One lysine, set on a helix crowded with positive charge, meets side chains from each of the starting nanobody's binding loops. It belongs to the target, a putative Se/S carrier protein-like domain-containing protein from Bacillota. Every structure here, and every gain, loss or tie, is computed rather than measured.

Target: MDKYCVMTFKSVSYSIKFEKRMKENGMDVKLIPVPRSISASCGMCGRFECSQRDEIERICGENKIQYEGIYEFMK

Starting nanobody, numbered sequentially along the chain: EVQLQASGGGFVQPGGSLRLSCAASGALSSDGVLGWFRQAPGKEREFVSAILWDDGDTHYYADSVKGRFTISRDNSKNTVYLQMNSLRAEDTATYYCAWGDFDSPSSPFDYWGQGTQVTVSS

Backbone model:
């Protein structure tokens, strides 16, 4: 079964920065609503193939994109 | 050095429409974002919509407003619009526009306008 990864952020502005910087670096990411299994609060998080996780985390560090967690989900 | 003026609020019945305007002035960088937020009494401020300043084609919506609200901008006037259709009582709030710069080491939304009141009531 294929998995996908979801990165959560402290605010919507970090999620927007995430998408912009990831697209600039050639990463295939999407913003989705925060899954209810993670939180009931409103917001957006980043969805991506888990195989990209290490590269995405590196880019976050280089671009000062703070995130709260990364979660795995089944497709 | 960015100043924002939100306007266009008012009273409207459920199902009605309003268009909010955010006039922006100052040093608006091409690596920026303008967003709409709202706050109802007793609730935390929540994200509504945003538009990137670099091309005007990239925009974002909170799930609760998708399909009902449309963000757009007029670069000749440095003005962003929020067209709000099919309004519901839960859309009642003070609406704020805010500006952010993606290269800032602080919060992306550093500049906030004064709010404009939207009241949806029968």
């Amino acid at each position: 079964m294929d998995k996908y990864c979801v990165m959560t952020f402290k605010s919507v502005s970090y999620s927007i920065k995430f998408e912009k910087r990831m697209k600039e670096n050639g990463m295939d990411v999407k913003l989705i609503p925060v899954p209810r299994s993670i939180s009931a609060s409103c917001g957006m998080c980043g969805r991506f193939e888990c195989s990209q996780r290490d590269e995405i985390e590196r880019i976050c560090g280089e671009n000062k994109i703070q995130y709260e967690g990364i979660y795995e989900f089944m497709k | 050095e960015v100043q924002l003026q939100a306007s266009g609020g008012g009273f409207v019945q459920p199902g009605g429409s309003l268009r909010l305007s955010c006039a922006a002035s100052g040093a608006l960088s091409s690596d920026g974002v303008l967003g709409w937020f709202r706050q109802a009494p007793g609730k935390e401020r929540e994200f509504v919509s945003a538009i990137l300043w670099d091309d005007g084609d990239t925009h974002y919506y909170a799930d609760s407003v998708k399909g009902r609200f449309t963000i757009s901008r007029d670069n000749s006037k440095n003005t962003v619009y929020l067209q709000m259709n099919s309004l519901r009582a839960e859309d009642t709030a003070t609406y704020y526009c805010a500006w952010g710069d993606f290269d800032s080491p602080s919060s992306p939304f550093d500049y906030w306008g004064q709010g404009t009141q939207v009241t949806v009531s029968s």

That lysine is K20. Binder D31 and D54 form salt bridges with it, and F102 lies across target I16, K17 and K20. From the framework, F47 covers target V12 and M44, while Y60 rests on I16 and L31. Each variant is compared with the incumbent, the best design so far.

## G100D

Q: Should I expect G100D, in CDR3, to leave binding intact or change it?

A: Change it, for the better, in the prediction. Glycine makes no lasting contact, whereas aspartate hydrogen-bonds to target S13, plausibly anchoring the loop. Binder V33 also reaches target I16. This variant becomes the incumbent.

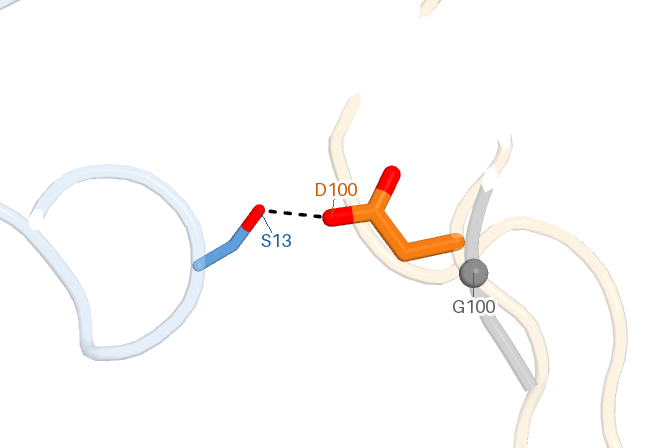
G100D beside target S13, with the old side chain gray, the new one orange and target residues blue. Throughout, dashed lines are the polar contacts of just the one model drawn; the description keeps to bonds found in a majority of the models.

## S107G

Q: Claim: the S107G variant and the incumbent bind about equally. True or false?

A: True, as modelled. Neither serine nor glycine holds a contact with the target from this CDR3 position. The incumbent stays.

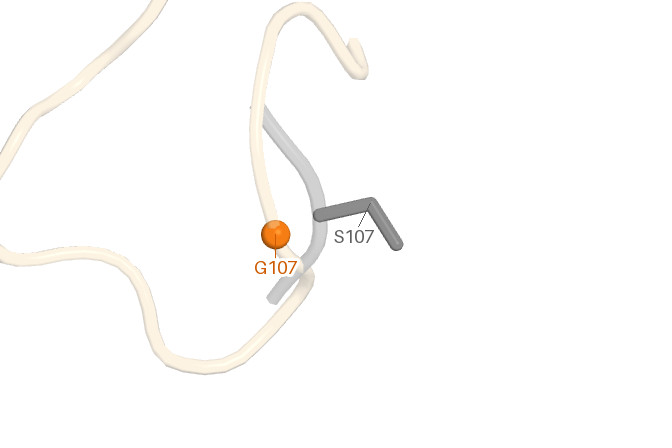
S107G, with no target residue near enough to draw.

## P108E

Q: True or false: P108E, in CDR3, changes binding very little.

A: False; predicted binding improves. Proline leans on target S13 and Y14, while glutamate forms a salt bridge with K10. The backbone of binder S107 also gains a hydrogen bond to target S11, perhaps because the loop is freed from proline's rigid ring. The change is kept.

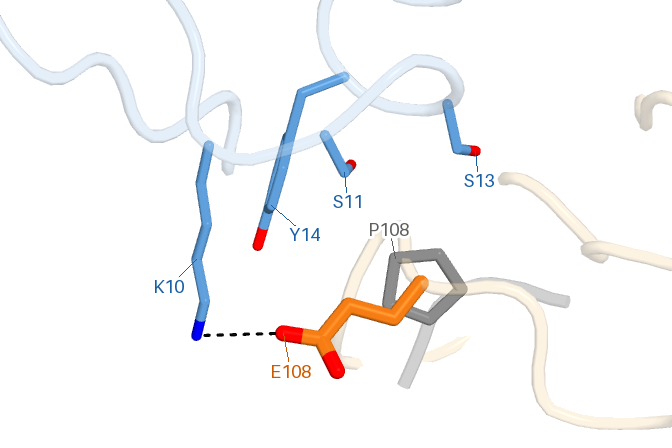
P108E with target K10, S11, S13 and Y14.

## G56P/P105D/S107G

Q: Is G56P/P105D/S107G worse at binding than the incumbent?

A: No, it is predicted to be better. In CDR3, P105 only grazes target K64, but aspartate bridges both K17 and K64. G107 keeps the backbone bond to target S11 while giving up S13 and Y14, and CDR2 position 56 makes no steady contact either way. The charge pairing is an appealing explanation, though not isolated. All three changes carry forward.

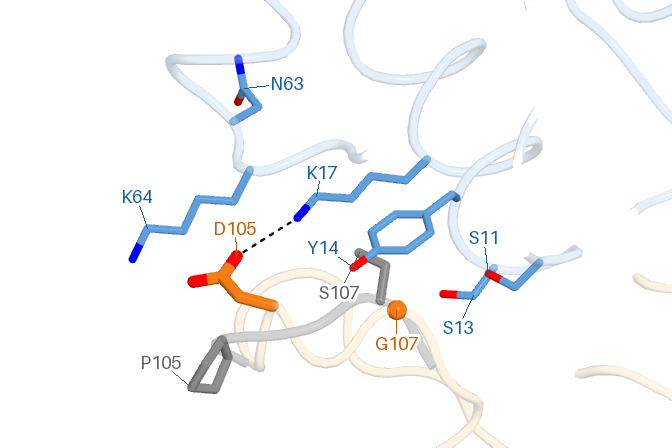
S107G and P105D with target S11, S13, Y14, K17 and K64.

## T58N/D100T/F102E

Q: I'm planning to introduce T58N/D100T/F102E. What happens to binding?

A: Predicted binding drops sharply, and the complex cannot be placed reliably. In the incumbent, T58 skims target E19, D100 bonds to S13 and F102 covers the helix. Losing the latter two side chains may be the cost, but there are no trustworthy new contacts to check.

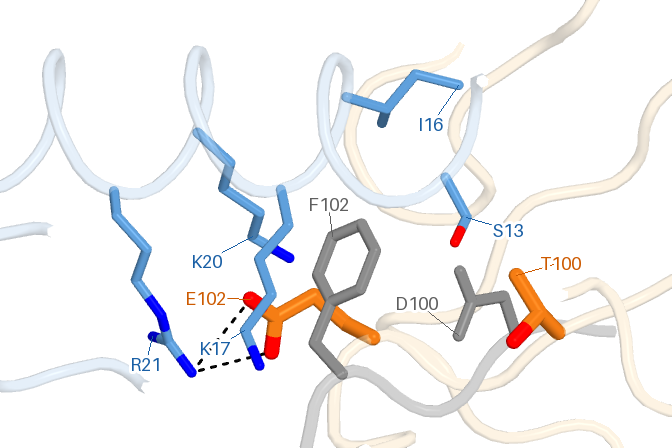
F102E and D100T with target S13, I16, K17, K20 and R21.

## L52N/D100Q/D105W

Q: Should I expect L52N/D100Q/D105W to preserve binding or alter it?

A: Expect it to get much worse. In CDR2, N52 mostly loses leucine's contact with target K20. Q100 bonds to the backbone of target S13, and W105 loses the salt bridges to K17 and K64. Removing acids from such a basic surface probably contributes.

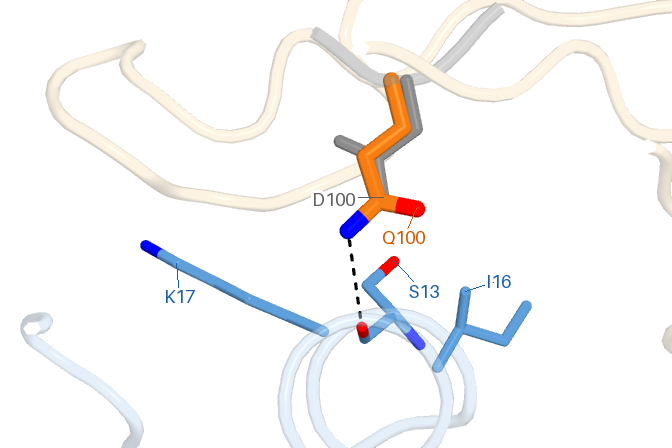
D100Q with target S13, I16 and K17.

## D54W/F102R/F109L

Q: Claim: D54W/F102R/F109L binds about as well as the incumbent. True or false?

A: False; it is predicted to bind far worse, with no dependable binding geometry. The changes remove the acid paired with target K20, the ring over I16 and the ring against S13. Arginine beside target K17, K20 and R21 may add repulsion.

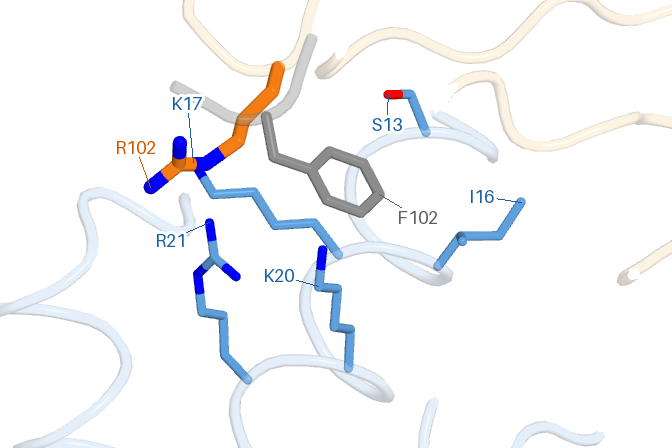
F102R with target S13, I16, K17, K20 and R21.

## T58N/F102Q/G107Q

Q: True or false: T58N/F102Q/G107Q makes little difference to binding.

A: False; modelled binding deteriorates badly. N58 stays peripheral. Q102 hydrogen-bonds to the target backbone at S13 and K17 but abandons I16 and K20, while Q107 adds contact with Y14. Binder D105 loses its salt bridges, suggesting a shifted loop.

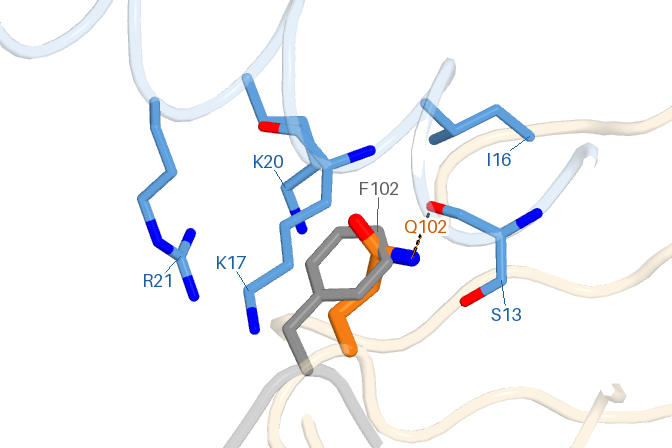
F102Q with target S13, I16, K17, K20 and R21.

## D31N/D105N/F109L

Q: Is D31N/D105N/F109L worse at binding than the incumbent?

A: Yes, far worse in the prediction. Asparagine keeps aspartate's shape without its charge, so CDR1 position 31 stops bridging target K20 and R21, and position 105 stops bridging K17 and K64. Charge probably matters, although L109 also pulls back from target S13.

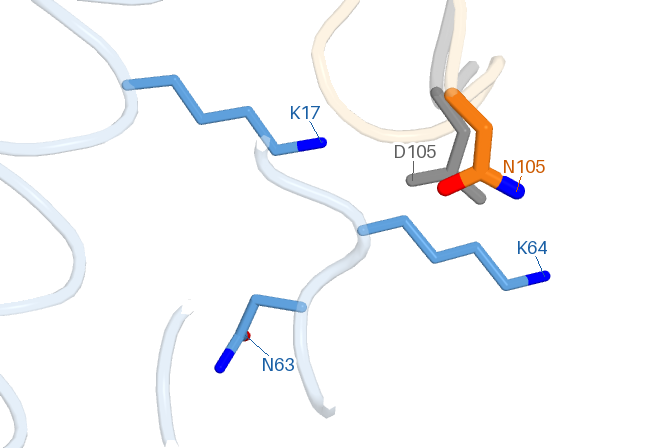
D105N with target K17, N63 and K64.

## D55N/F102L/D103S

Q: What happens to binding if I introduce D55N/F102L/D103S?

A: Predicted binding increases. L102 keeps the backbone bond to target K17 and lies along K17 and K20, whose long carbon stems suit a nonpolar neighbour, but leaves I16. S103 gives up a salt bridge to target R21, and CDR2 position 55 remains out of contact. These contacts do not explain the gain. This is the new incumbent.

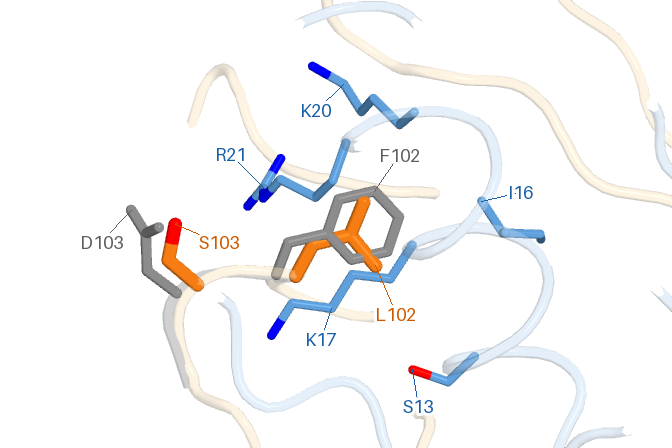
F102L and D103S with target I16, K17, K20 and R21.

## L52D/L102F/F109L

Q: Should I expect L52D/L102F/F109L to leave binding intact or change it?

A: Change it, much for the worse, by prediction. D52 adds a salt bridge to target K20, F102 trades K20 for I16, and L109 loses phenylalanine's contact with S13. The blame cannot be divided, but an extra charge pair is no guarantee of improvement.

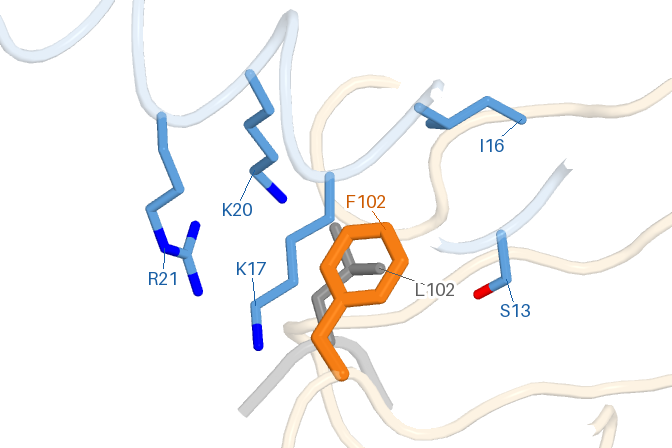
L102F with target S13, I16, K17, K20 and R21.

## E108P

Q: Claim: the E108P variant and the incumbent bind about equally. True or false?

A: False; its computed binding is far worse. By now E108 no longer bridges target K10 and only brushes S13. Proline sits closer against S13, but binder G107 loses its backbone bond to target S11. That bond appeared when this proline was first replaced, which points to loop shape.

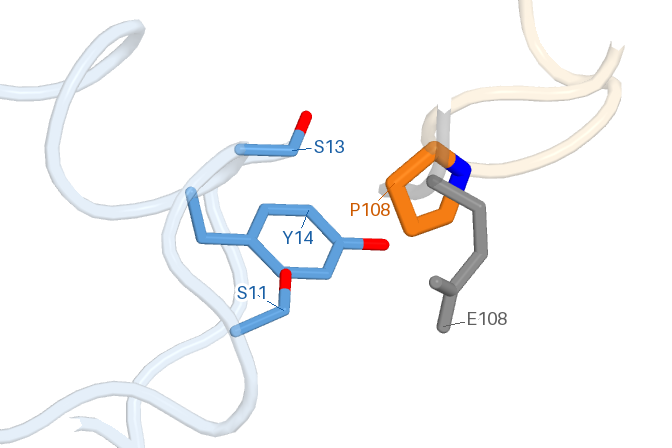
E108P with target S11, S13 and Y14.

## G107W

Q: True or false: G107W changes binding very little.

A: False; predicted binding deteriorates steeply. Tryptophan spreads over target Y14, K64, I65 and Q66, but the backbone bond to S11 goes, and binder D105 lies less snugly against K64. The bulky ring seems to displace the loop.

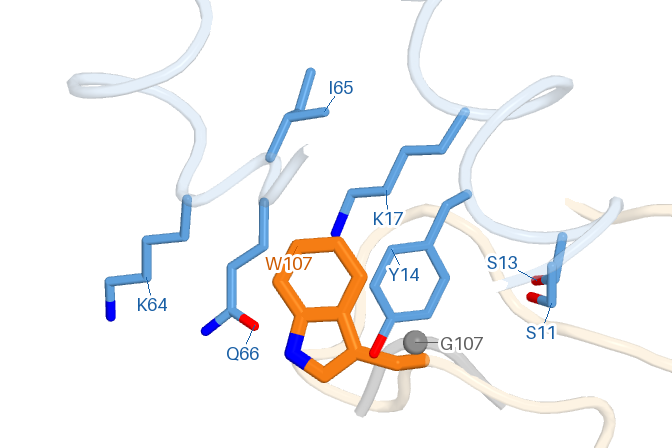
G107W with target S11, Y14, K64, I65 and Q66.

## L52A/D105G/F109V

Q: Is L52A/D105G/F109V a worse binder than the incumbent?

A: Yes, it is modelled as much worse. Each side chain shrinks: A52 leaves target K20, G105 cannot bridge K17 and K64, and V109 falls short of S13. Binder D31 also loses its salt bridge to K20. Any of these losses could contribute.

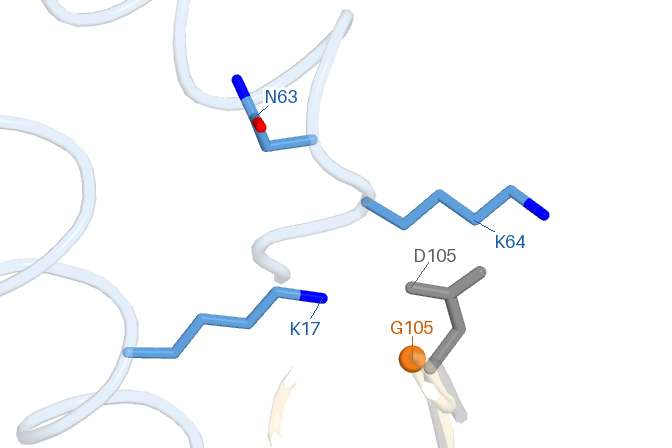
D105G with target K17, N63 and K64.

## V33A

Q: I'm planning to introduce V33A in CDR1. What happens to binding?

A: Predicted binding stays put. Alanine loses valine's contact with target I16, but binder L102 picks it up, which may compensate. The incumbent keeps its valine.

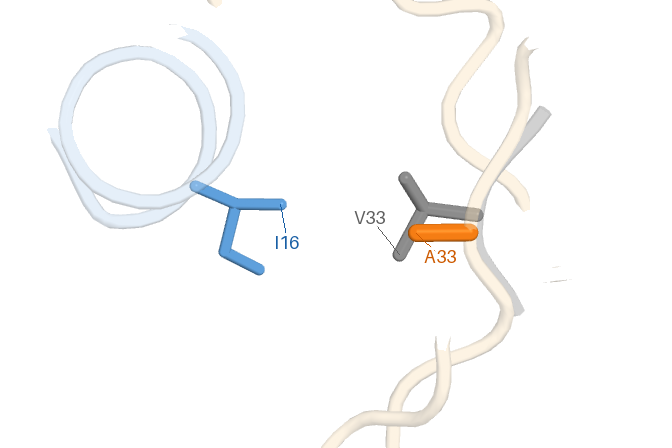
V33A with target I16.

## V33I/L102V/E108R

Q: Should I expect V33I/L102V/E108R to preserve binding or alter it?

A: Expect a change for the worse. I33 still meets target I16, V102 retains K17 and K20, and R108, like glutamate, only skims S13. The contacts leave the decline unexplained, though reversing a charge near a basic surface is a suspect.

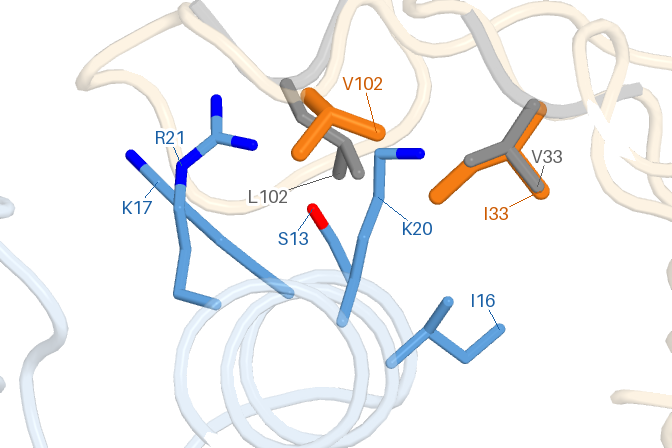
L102V and V33I with target I16, K17 and K20.

## L102F/D105S/S106M

Q: Claim: L102F/D105S/S106M binds about as well as the incumbent. True or false?

A: False; it is predicted to bind worse. F102 regains target I16, and position 106 goes from grazing Y14 to bonding with it through the backbone. S105, however, loses K17 and K64, which may outweigh those additions.

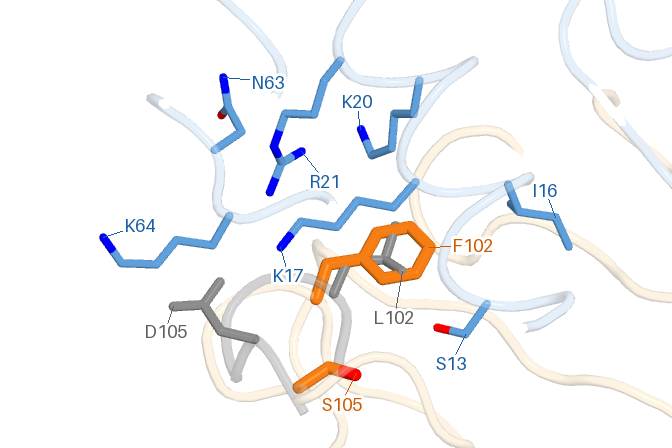
L102F and D105S with target I16, K17, K20 and K64.

## G107S

Q: True or false: G107S has little effect on binding.

A: False; computed binding deteriorates. Serine settles against target S13 and Y14, and its backbone bonds to Y14 instead of S11. The two residues tied earlier, so glycine's advantage apparently depends on the surrounding changes, perhaps those at binder positions 105 and 108.

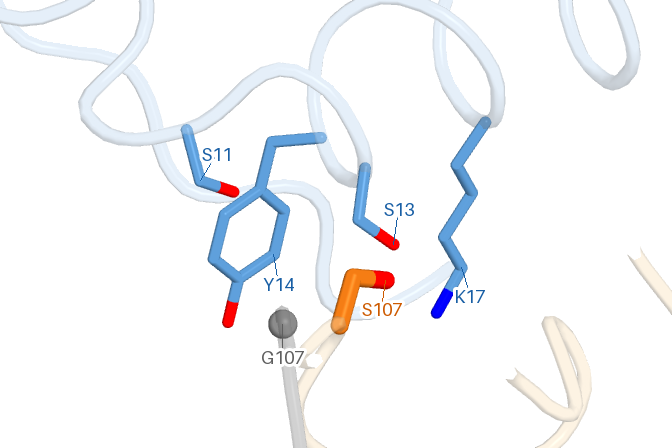
G107S with target S11, S13, Y14 and K17.

## L102Q

Q: Is the L102Q variant worse at binding than the incumbent?

A: Yes, the prediction is worse. Glutamine keeps its hold on target K17, including the backbone bond, but loses K20. A polar tip likely suits that lysine's carbon stem less well than leucine does.

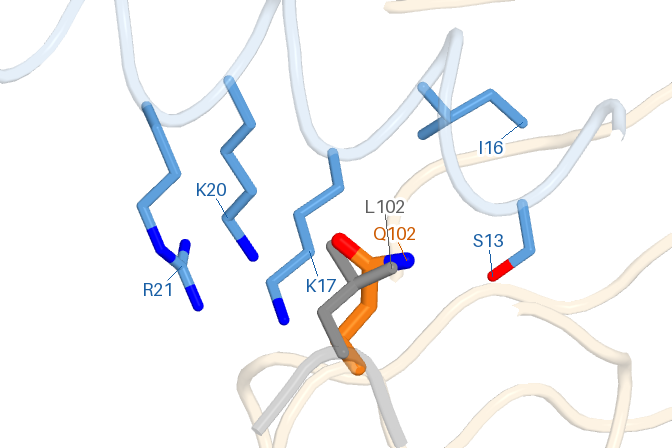
L102Q with target I16, K17, K20 and R21.

## What this target wants

The best design carries D55N/G56P/G100D/F102L/D103S/P105D/S107G/P108E. It is predicted to bind far better than the start, with a confidently modelled interface.

Final nanobody: EVQLQASGGGFVQPGGSLRLSCAASGALSSDGVLGWFRQAPGKEREFVSAILWDNPDTHYYADSVKGRFTISRDNSKNTVYLQMNSLRAEDTATYYCAWDDLSSDSGEFDYWGQGTQVTVSS

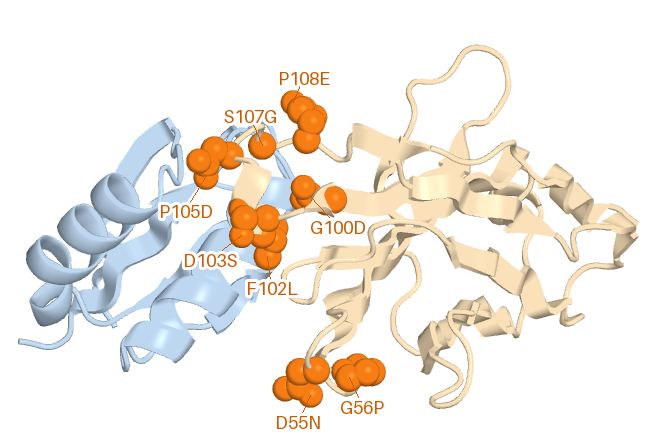
The final complex, target pale blue and binder pale orange, with side chains that differ from the start as orange spheres.

The predictions favor well-placed acids: binder D31 facing target K20 and R21, D54 facing K20, D105 between K17 and K64, and D100 hydrogen-bonded to S13. Of these, only D100 is tested alone, and the improvement that includes D103S shows that not every salt bridge is needed.

They also favor nonpolar cover, with binder L102 along target K17 and K20, L52 on K20 and F109 against S13, though the last two are changed only in combinations. Framework F47 and Y60 cover the target's V12, I16, L31 and M44, and V33 tolerates shrinking to alanine.

Finally, they favor glycine at binder position 107, its backbone bonded to target S11, followed by glutamate. The things to avoid are bulk at 107, proline at 108, a polar or charged side chain at 102, and losing the charge at 105.